The site on YtxJ, a bacillithiol system protein from an unclassified Bacteroidota bacterium, poses a problem of mixed chemistry. Methionine, leucine and valine side chains lie among charged and polar groups on a helical surface bordered by loops. A binder has to cover the greasy parts without stranding polar groups that would otherwise be satisfied by water.

Target sequence: MKWIEINNTRELEQFLANADKTQPLIIFKHSTRCSVSRMSKQLFEGEWKNDKEVYLINVVENRETSNSVASKFGIQHESPQILVIKNGRCIYDASHSMIDANTVSGYM

Starting binder, a nanobody: QVQLQESGGGLVQAGGSLRLSCAASGNTSGIAVYGWYRQAPGKERELVASILGEDNIDYADSVKGRFTISRDNAKNTVYLQMNSLKPEDTAVYYCAALARYLISPSSGRKITEFYWGQGTQVTVSS

The predicted pose of the binder on its target:
């Protein structure tokens, strides 16, 4: 599995602009302040059974970028949260206990 | 539901070793990840180590090379071997587990549940 960090709003816009329209762009928001976040990310990694990269936003260090995702796609911010973006729209999102790598893989 | 029971905490001199154990009971077939957390007085709880499988282990930087997490799936038990202990390792240590359960057999959709133990005190004297 390959993580790609999004470190600011400029990078977010570049990744969205350069995305292949026929492929989903997957964003995982996590909080380094949440004590269980590392185990949740580890579980997602272990269950992700394909070569598709997943974009990562640390919501503590990159609050502006995380808020930009919420406002751009009209999805209430949560952490942890997964979003599937396709053709400029969020077509799926899940947070907390509902995050499931197999479900996300179904959008590919 | 999952219950976690820690054992092996206590008082040890700096440079010494302790081995913590955590036995899981209840609906343990869904447990995917075990972890150890710790909380020192006045500090937030922090991850020490977590294990999904033998080749998927995460350690806090402060314990790498000194602590080893392992699991015995037949016994539903996770261990933390703590070597070269320092006074800074003094904390309450908590066992944690992430479990995956089906919510819809027809869709195959699962949820993730977090479970915590009651904690065991580790005190490292200088």
């Amino acid at each position: 599995m390959k993580w790609i960090e999004i470190n600011n709003t400029r990078e977010l816009e570049q990744f969205l602009a350069n995305a292949d329209k026929t492929q989903p762009l997957i964003i995982f928001k996590h909080s380094t302040r949440c004590s269980v976040s590392r185990m949740s990310k580890q579980l997602f990694e272990g269950e992700w059974k394909n070569d598709k990269e997943v974009y990562l936003i640390n919501v503590v260090e990159n609050r502006e970028t995380s808020n930009s995702v919420a406002s751009k796609f009209g999805i209430q911010h949560e952490s942890p949260q997964i979003l599937v973006i396709k053709n400029g729209r969020c077509i799926y999102d899940a947070s907390h206990s509902m995050i499931d790598a197999n479900t996300v893989s179904g959008y590919m | 539901q999952v219950q976690l029971q820690e054992s092996g905490g206590g008082l040890v001199q700096a440079g010494g070793s302790l081995r913590l154990s955590c036995a899981a009971s209840g609906n343990t077939s869904g447990i995917a990840v075990y972890g150890w957390y710790r909380q020192a007085p006045g500090k937030e709880r922090e991850l020490v180590a977590s294990i999904l499988g033998e080749d998927n282990i995460d350690y806090a930087d402060s314990v790498k090379g000194r602590f080893t997490i392992s699991r015995d799936n037949a016994k539903n038990t996770v261990y933390l071997q703590m070597n070269s202990l320092k006074p800074e390792d003094t904390a309450v240590y908590y066992c944690a587990a992430l479990a995956r359960y089906l919510i819809s057999p027809s869709s195959g959709r699962k949820i993730t549940e977090f479970y915590w133990g009651q904690g065991t005190q580790v005190t490292v004297s200088s």

Numbering runs sequentially along each chain rather than following an antibody scheme. Every structure and effect on binding here is a computed estimate, and none is measured. Each candidate is a mutation of the working design, the best one so far.

## Candidate 1: Y34F

Upon the Y34F mutation, the complex with the target is predicted to form about as readily. This CDR1 position only grazes target M39, whether as tyrosine or phenylalanine, so the hydroxyl seems to contribute little. Binder L52 picks up a contact with target G46, to no evident benefit. The starting sequence remains the working design.

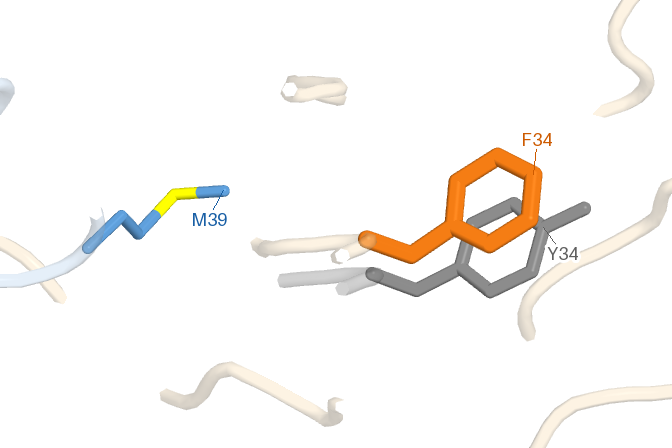
Y34F beside target M39, with the old side chain in gray, the new one in orange and the target's residues in blue. These views use one predicted model apiece and draw its polar contacts as dashes; the discussion ignores those that don't recur across predictions.

## Candidate 2: I103V

The model says I103V leaves the interface about as strong. The CDR3 isoleucine rests against target M98, while the shorter valine makes no consistent contact. Binder R109 now packs against M98, and binder S50 gains a backbone hydrogen bond to target Q42, which may offset the loss. The mutation is not kept.

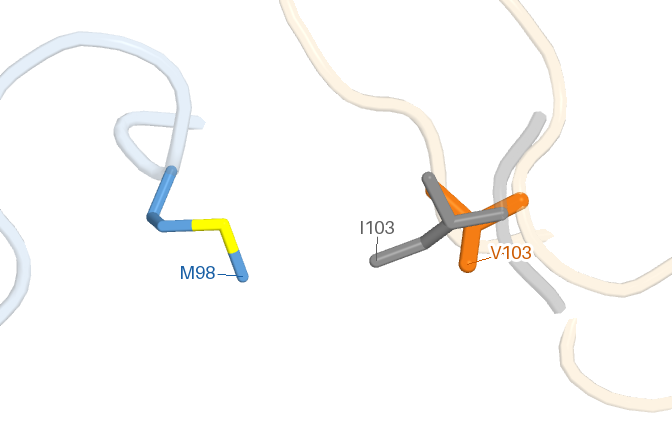
I103V with target M98.

## Candidate 3: I111P

I111P, compared with the working design, produces tighter predicted binding. Both isoleucine and proline pack against target M98 from this CDR3 position. Elsewhere, CDR2 closes on target Q42, with S50 adding a backbone hydrogen bond and L52 and N56 adding packing, while binder R100 loses its contact with target L43 and its salt bridge to target D100.

Proline restricts the backbone, so it may steady the loop where neighboring T112 hydrogen-bonds to target S97. I111P enters the working design.

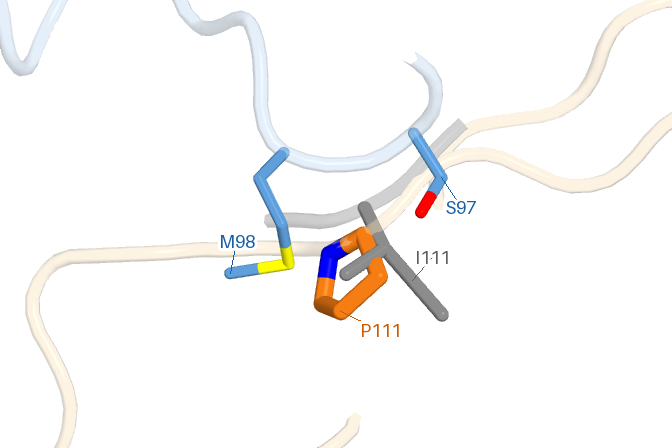
I111P with target S97 and M98.

## Candidate 4: T112G

Adding T112G to the binder should make binding much weaker. The contacts do not explain this well. Glycine retains threonine's backbone-to-backbone hydrogen bond with target S97 and adds another bond to that residue. Binder A32 and R100 gain contact with target L43 and R100 regains its salt bridge to target D100, although binder N56 stops packing on target Q42.

One possibility is that branched threonine holds CDR3 in a shape that flexible glycine cannot maintain. Threonine stays.

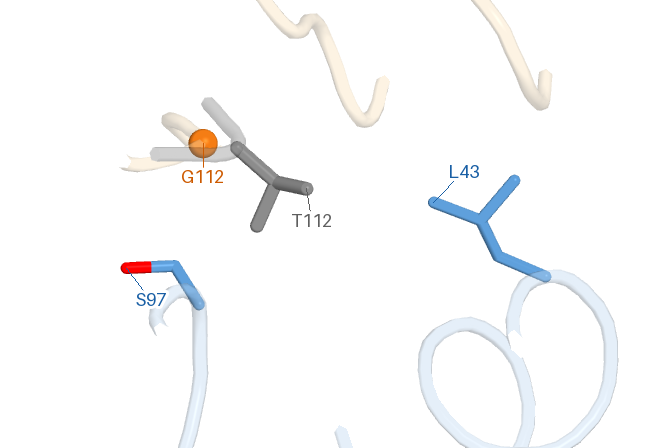
T112G with target L43 and S97.

## Candidate 5: V33A

Introduced into the binder, V33A gives a predicted affinity that is badly compromised. The CDR1 valine lies against target M39 and L43, a nonpolar pair on the same helix, whereas alanine only brushes M39. Binder L52 gains contact with L43, but among other shifts, binder S50 loses its backbone bond to target Q42 and N56 loses its packing there.

Removing valine's methyl groups probably leaves the hydrophobic patch underfilled. The working design keeps V33.

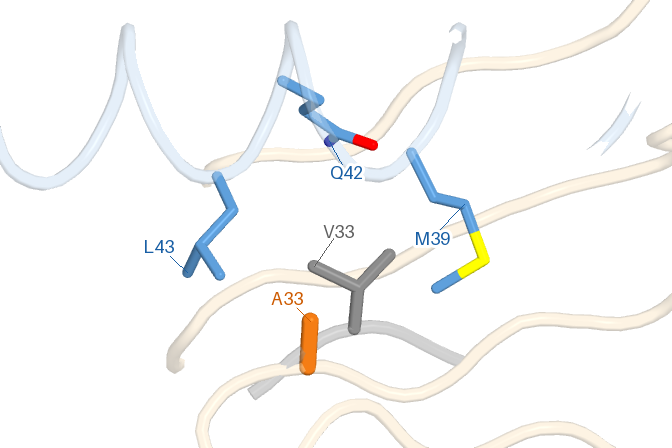
V33A with target M39, Q42 and L43.

## Candidate 6: D58Q

With D58Q, the modelled complex forms about as readily as before. The CDR2 aspartate makes a salt bridge with target R38. Glutamine gives up the charge but hydrogen-bonds to both the backbone and side chain of R38, and it also bonds to and packs against target Q42. Neutral polar contacts appear to be an even trade for the ion pair. D58Q is not carried forward.

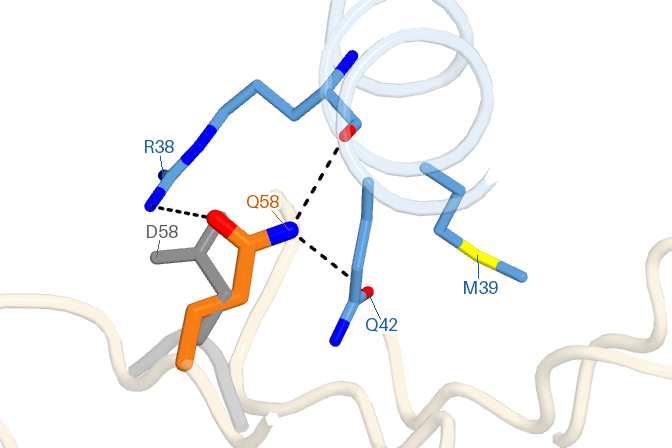
D58Q with target R38, M39 and Q42.

## Candidate 7: S50Q

The model indicates that S50Q greatly strengthens the interface. Serine in this CDR2 position touches target M39 and hydrogen-bonds to target Q42. Glutamine instead bonds to the backbone of target R38 and packs along R38, M39 and Q42. Binder A96 gains contact with M39, and binder F114 and W116 with target S35. The costs are binder Y37's hydrogen bond to S35, binder L47's contact with M39 and binder D58's salt bridge.

Glutamine seems to suit this mixed surface because its methylene groups can lie against side chains while its amide reaches the helix backbone. S50Q joins I111P in the working design.

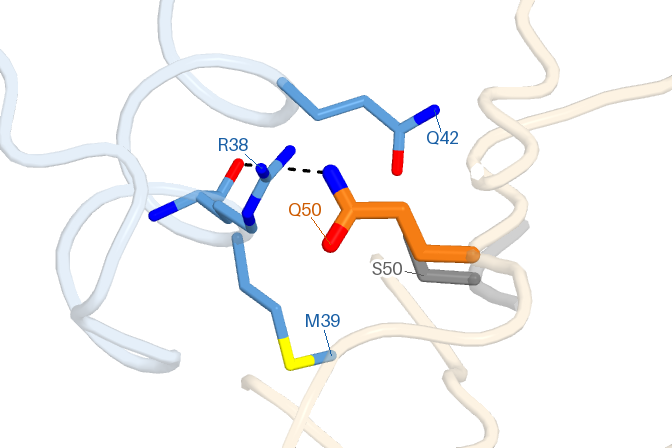
S50Q with target R38, M39 and Q42.

## Candidate 8: N56G

Set against the working design, N56G produces far looser predicted binding. The CDR2 asparagine packs on target Q42 and hydrogen-bonds to both Q42 and target E45, in addition to a bond from its own backbone to Q42. Glycine keeps only that backbone bond. An amide that can both donate and accept hydrogen bonds appears valuable at this polar edge, and glycine may also loosen the loop. N56 stays.

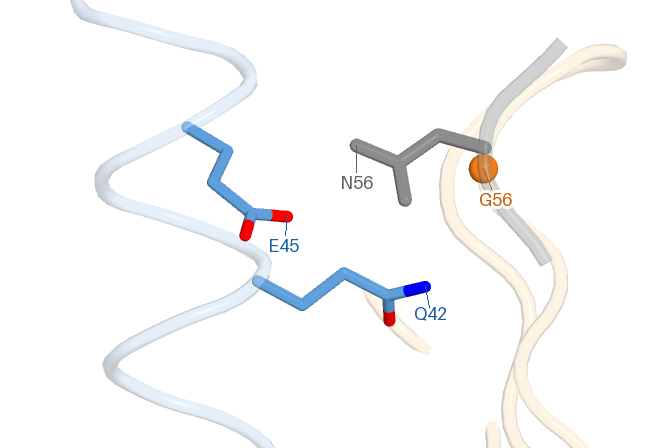
N56G with target Q42 and E45.

## Candidate 9: V33L

Adding V33L is expected to make binding weaker. Leucine still packs on target M39, but it meets target Q42 in place of L43. Binder L52 picks up L43 and binder Q50 gains a hydrogen bond to Q42, while binder N56 loses its packing on Q42 and its bond to target E45.

Taken with V33A, this suggests a space that fits valine: alanine falls short, and the longer leucine disturbs its neighbors. The mutation is dropped.

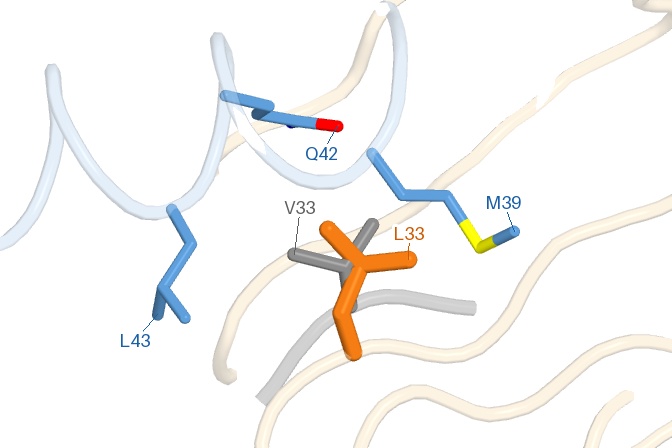
V33L with target M39, Q42 and L43.

## Candidate 10: L98G

Once L98G is introduced, the computed affinity is severely reduced. The CDR3 leucine covers target M39 and L43, the same pair that binder V33 contacts. With glycine, the model cannot place the binder reliably, so there are no new contacts to interpret. The likely causes are the loss of a large nonpolar side chain at the center of the site and a more flexible loop. Leucine is retained.

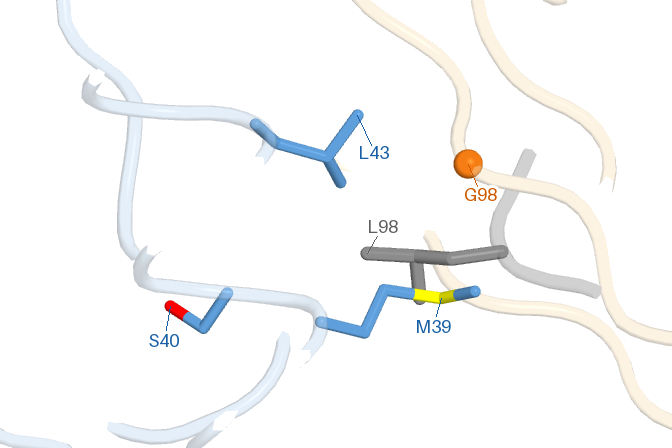
L98G with target M39, S40 and L43.

## Candidate 11: R109L

Upon the R109L mutation, the complex is predicted to form less readily. The CDR3 arginine only skims target M98, D100 and T103. Leucine packs against M98, but binder V33 loses target L43 and binder N56 loses its bond to target E45. A new hydrophobic contact at the rim apparently does not repay those losses, and arginine's charge may also be useful near the acidic D100. The working design is unchanged.

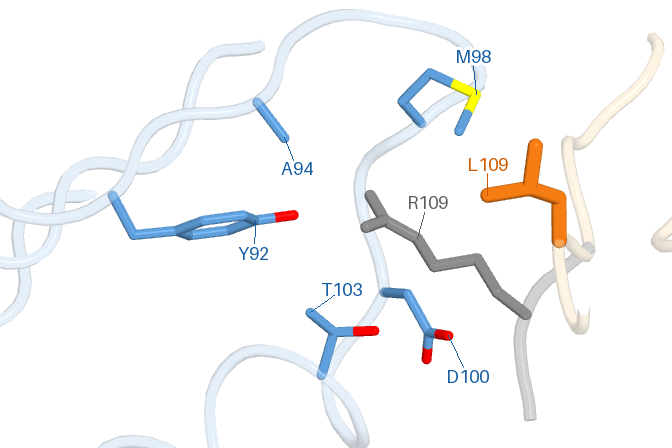
R109L with target residues including M98, D100 and T103.

## Candidate 12: T112W

According to the model, T112W weakens the interface considerably. Tryptophan keeps the backbone pairing with target S97, adds a hydrogen bond to the backbone of target H96, and packs against target V36, S40, L43, H96 and S97. These added contacts do not account for the outcome, though the bulky ring may strain the fit.

Since glycine also fares poorly with the S97 bond intact, threonine's compact, branched shape may matter in its own right. T112 stays.

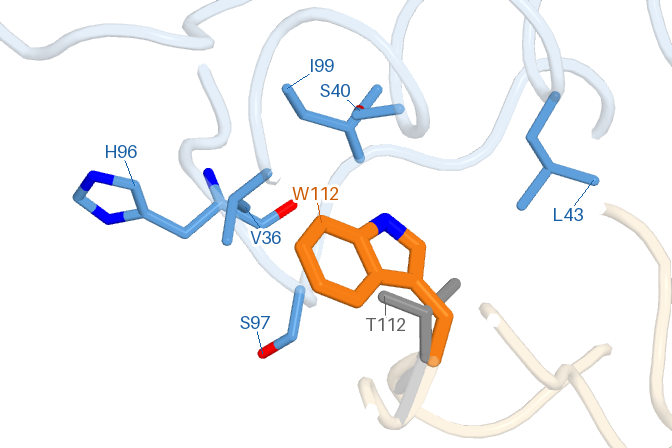
T112W with target V36, S40, L43, H96, S97 and I99.

## Candidate 13: Q50N

Relative to the working design, Q50N produces looser predicted binding. Asparagine has the same amide as glutamine on a chain one methylene shorter. It still packs on target M39 but loses the bond to the backbone of target R38 and the packing on R38 and target Q42. Binder D58 recovers its salt bridge with R38, while binder N56 loses its bond to target E45.

With serine and asparagine both behind glutamine, reach seems to be what this position needs. Q50 stays.

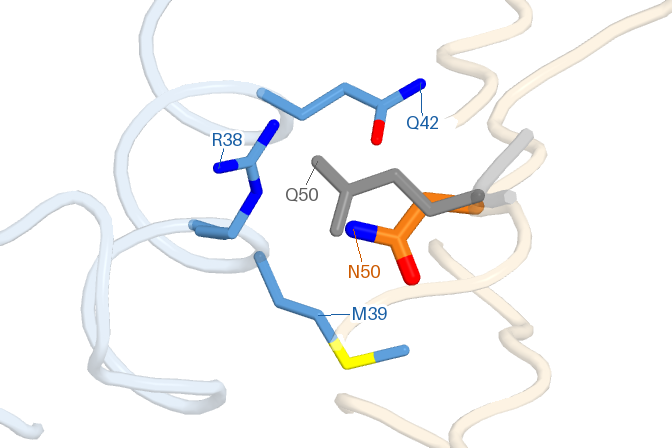
Q50N with target R38, M39 and Q42.

## Candidate 14: Y34Q

Adding Y34Q should make little difference to binding. Glutamine, like tyrosine, sits at the fringe of target M39. Binder Q50 gains a hydrogen bond to target Q42 as binder N56 loses its bond to target E45. Together with Y34F, this suggests that the interface needs neither the hydroxyl nor the ring here. Tyrosine remains in the working design.

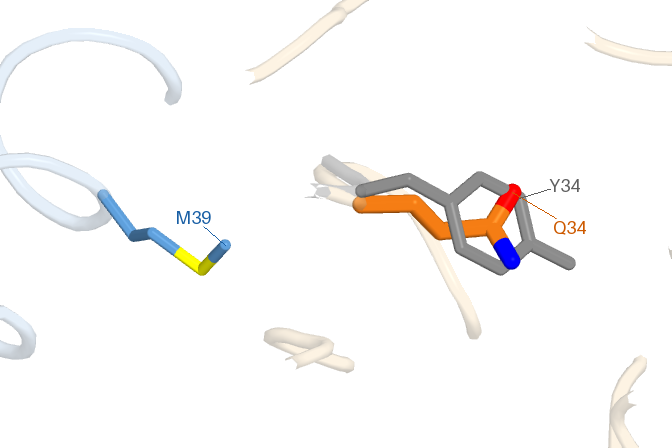
Y34Q beside target M39.

## Candidate 15: I57F

Placed in the binder, I57F lowers the predicted affinity. Neither side chain makes more than slight contact with target Q42 from this CDR2 position, so the effect is probably indirect. Binder Q50 gains a bond to Q42 and binder D58 a salt bridge to target R38. However, binder V33 loses target L43, and adjacent to the mutation, N56 loses its Q42 packing and its bond to target E45. The larger ring may shift the loop. I57F is set aside.

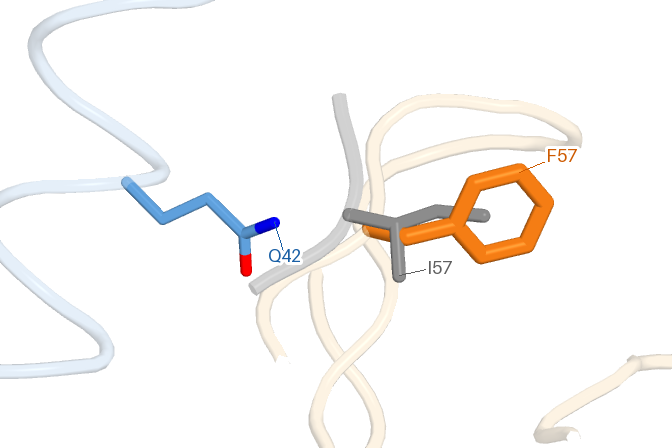
I57F beside target Q42.

## Candidate 16: A96Y

With A96Y, the complex is predicted to form far less readily. Alanine at the base of CDR3 fits against target M39, whereas the tyrosine variant yields no trustworthy binding arrangement. M39 is already surrounded by binder side chains, so there is probably no room for an aromatic ring. Alanine is kept.

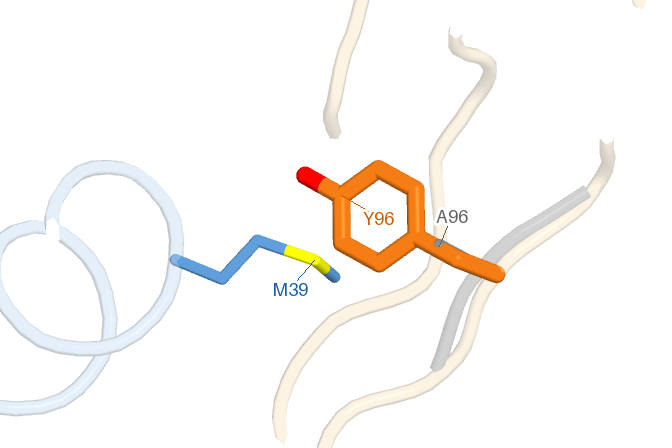
A96Y laid onto the working design's pose, with target M39.

## What the target asks of a binder

The best design carries I111P and S50Q. Its interface is modelled with confidence, and it is predicted to bind far better than the starting nanobody.

Final sequence: QVQLQESGGGLVQAGGSLRLSCAASGNTSGIAVYGWYRQAPGKERELVAQILGEDNIDYADSVKGRFTISRDNAKNTVYLQMNSLKPEDTAVYYCAALARYLISPSSGRKPTEFYWGQGTQVTVSS

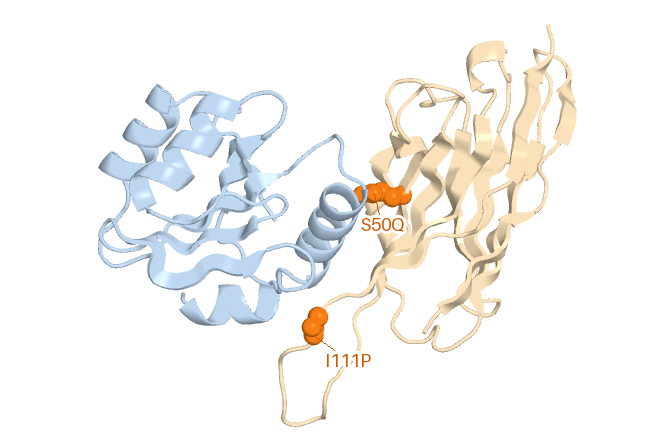
The whole final complex, with the target in pale blue, the binder in pale orange and the side chains that differ from the start as orange spheres.

The predictions favor a closely fitted nonpolar cover over target M39 and L43, made of valine at binder position 33, leucine at 98 and a small alanine at 96. Along the adjoining polar stretch, they favor amides of the appropriate length: binder Q50 to reach the backbone of target R38, and binder N56 to engage target Q42 and E45. At the target's loop, they favor proline at binder position 111 against S97 and M98, followed by threonine at 112, whose backbone pairs with S97.

Binder position 34 tolerates the changes tried, as do 58 and 103 in the designs where they are tested. The predictions disfavor glycine at binder positions 56, 98 and 112, resizing V33, shortening Q50, aromatic bulk at 57, 96 or 112, and exchanging R109 for leucine. Throughout, fit appears to matter more than the sheer number of contacts.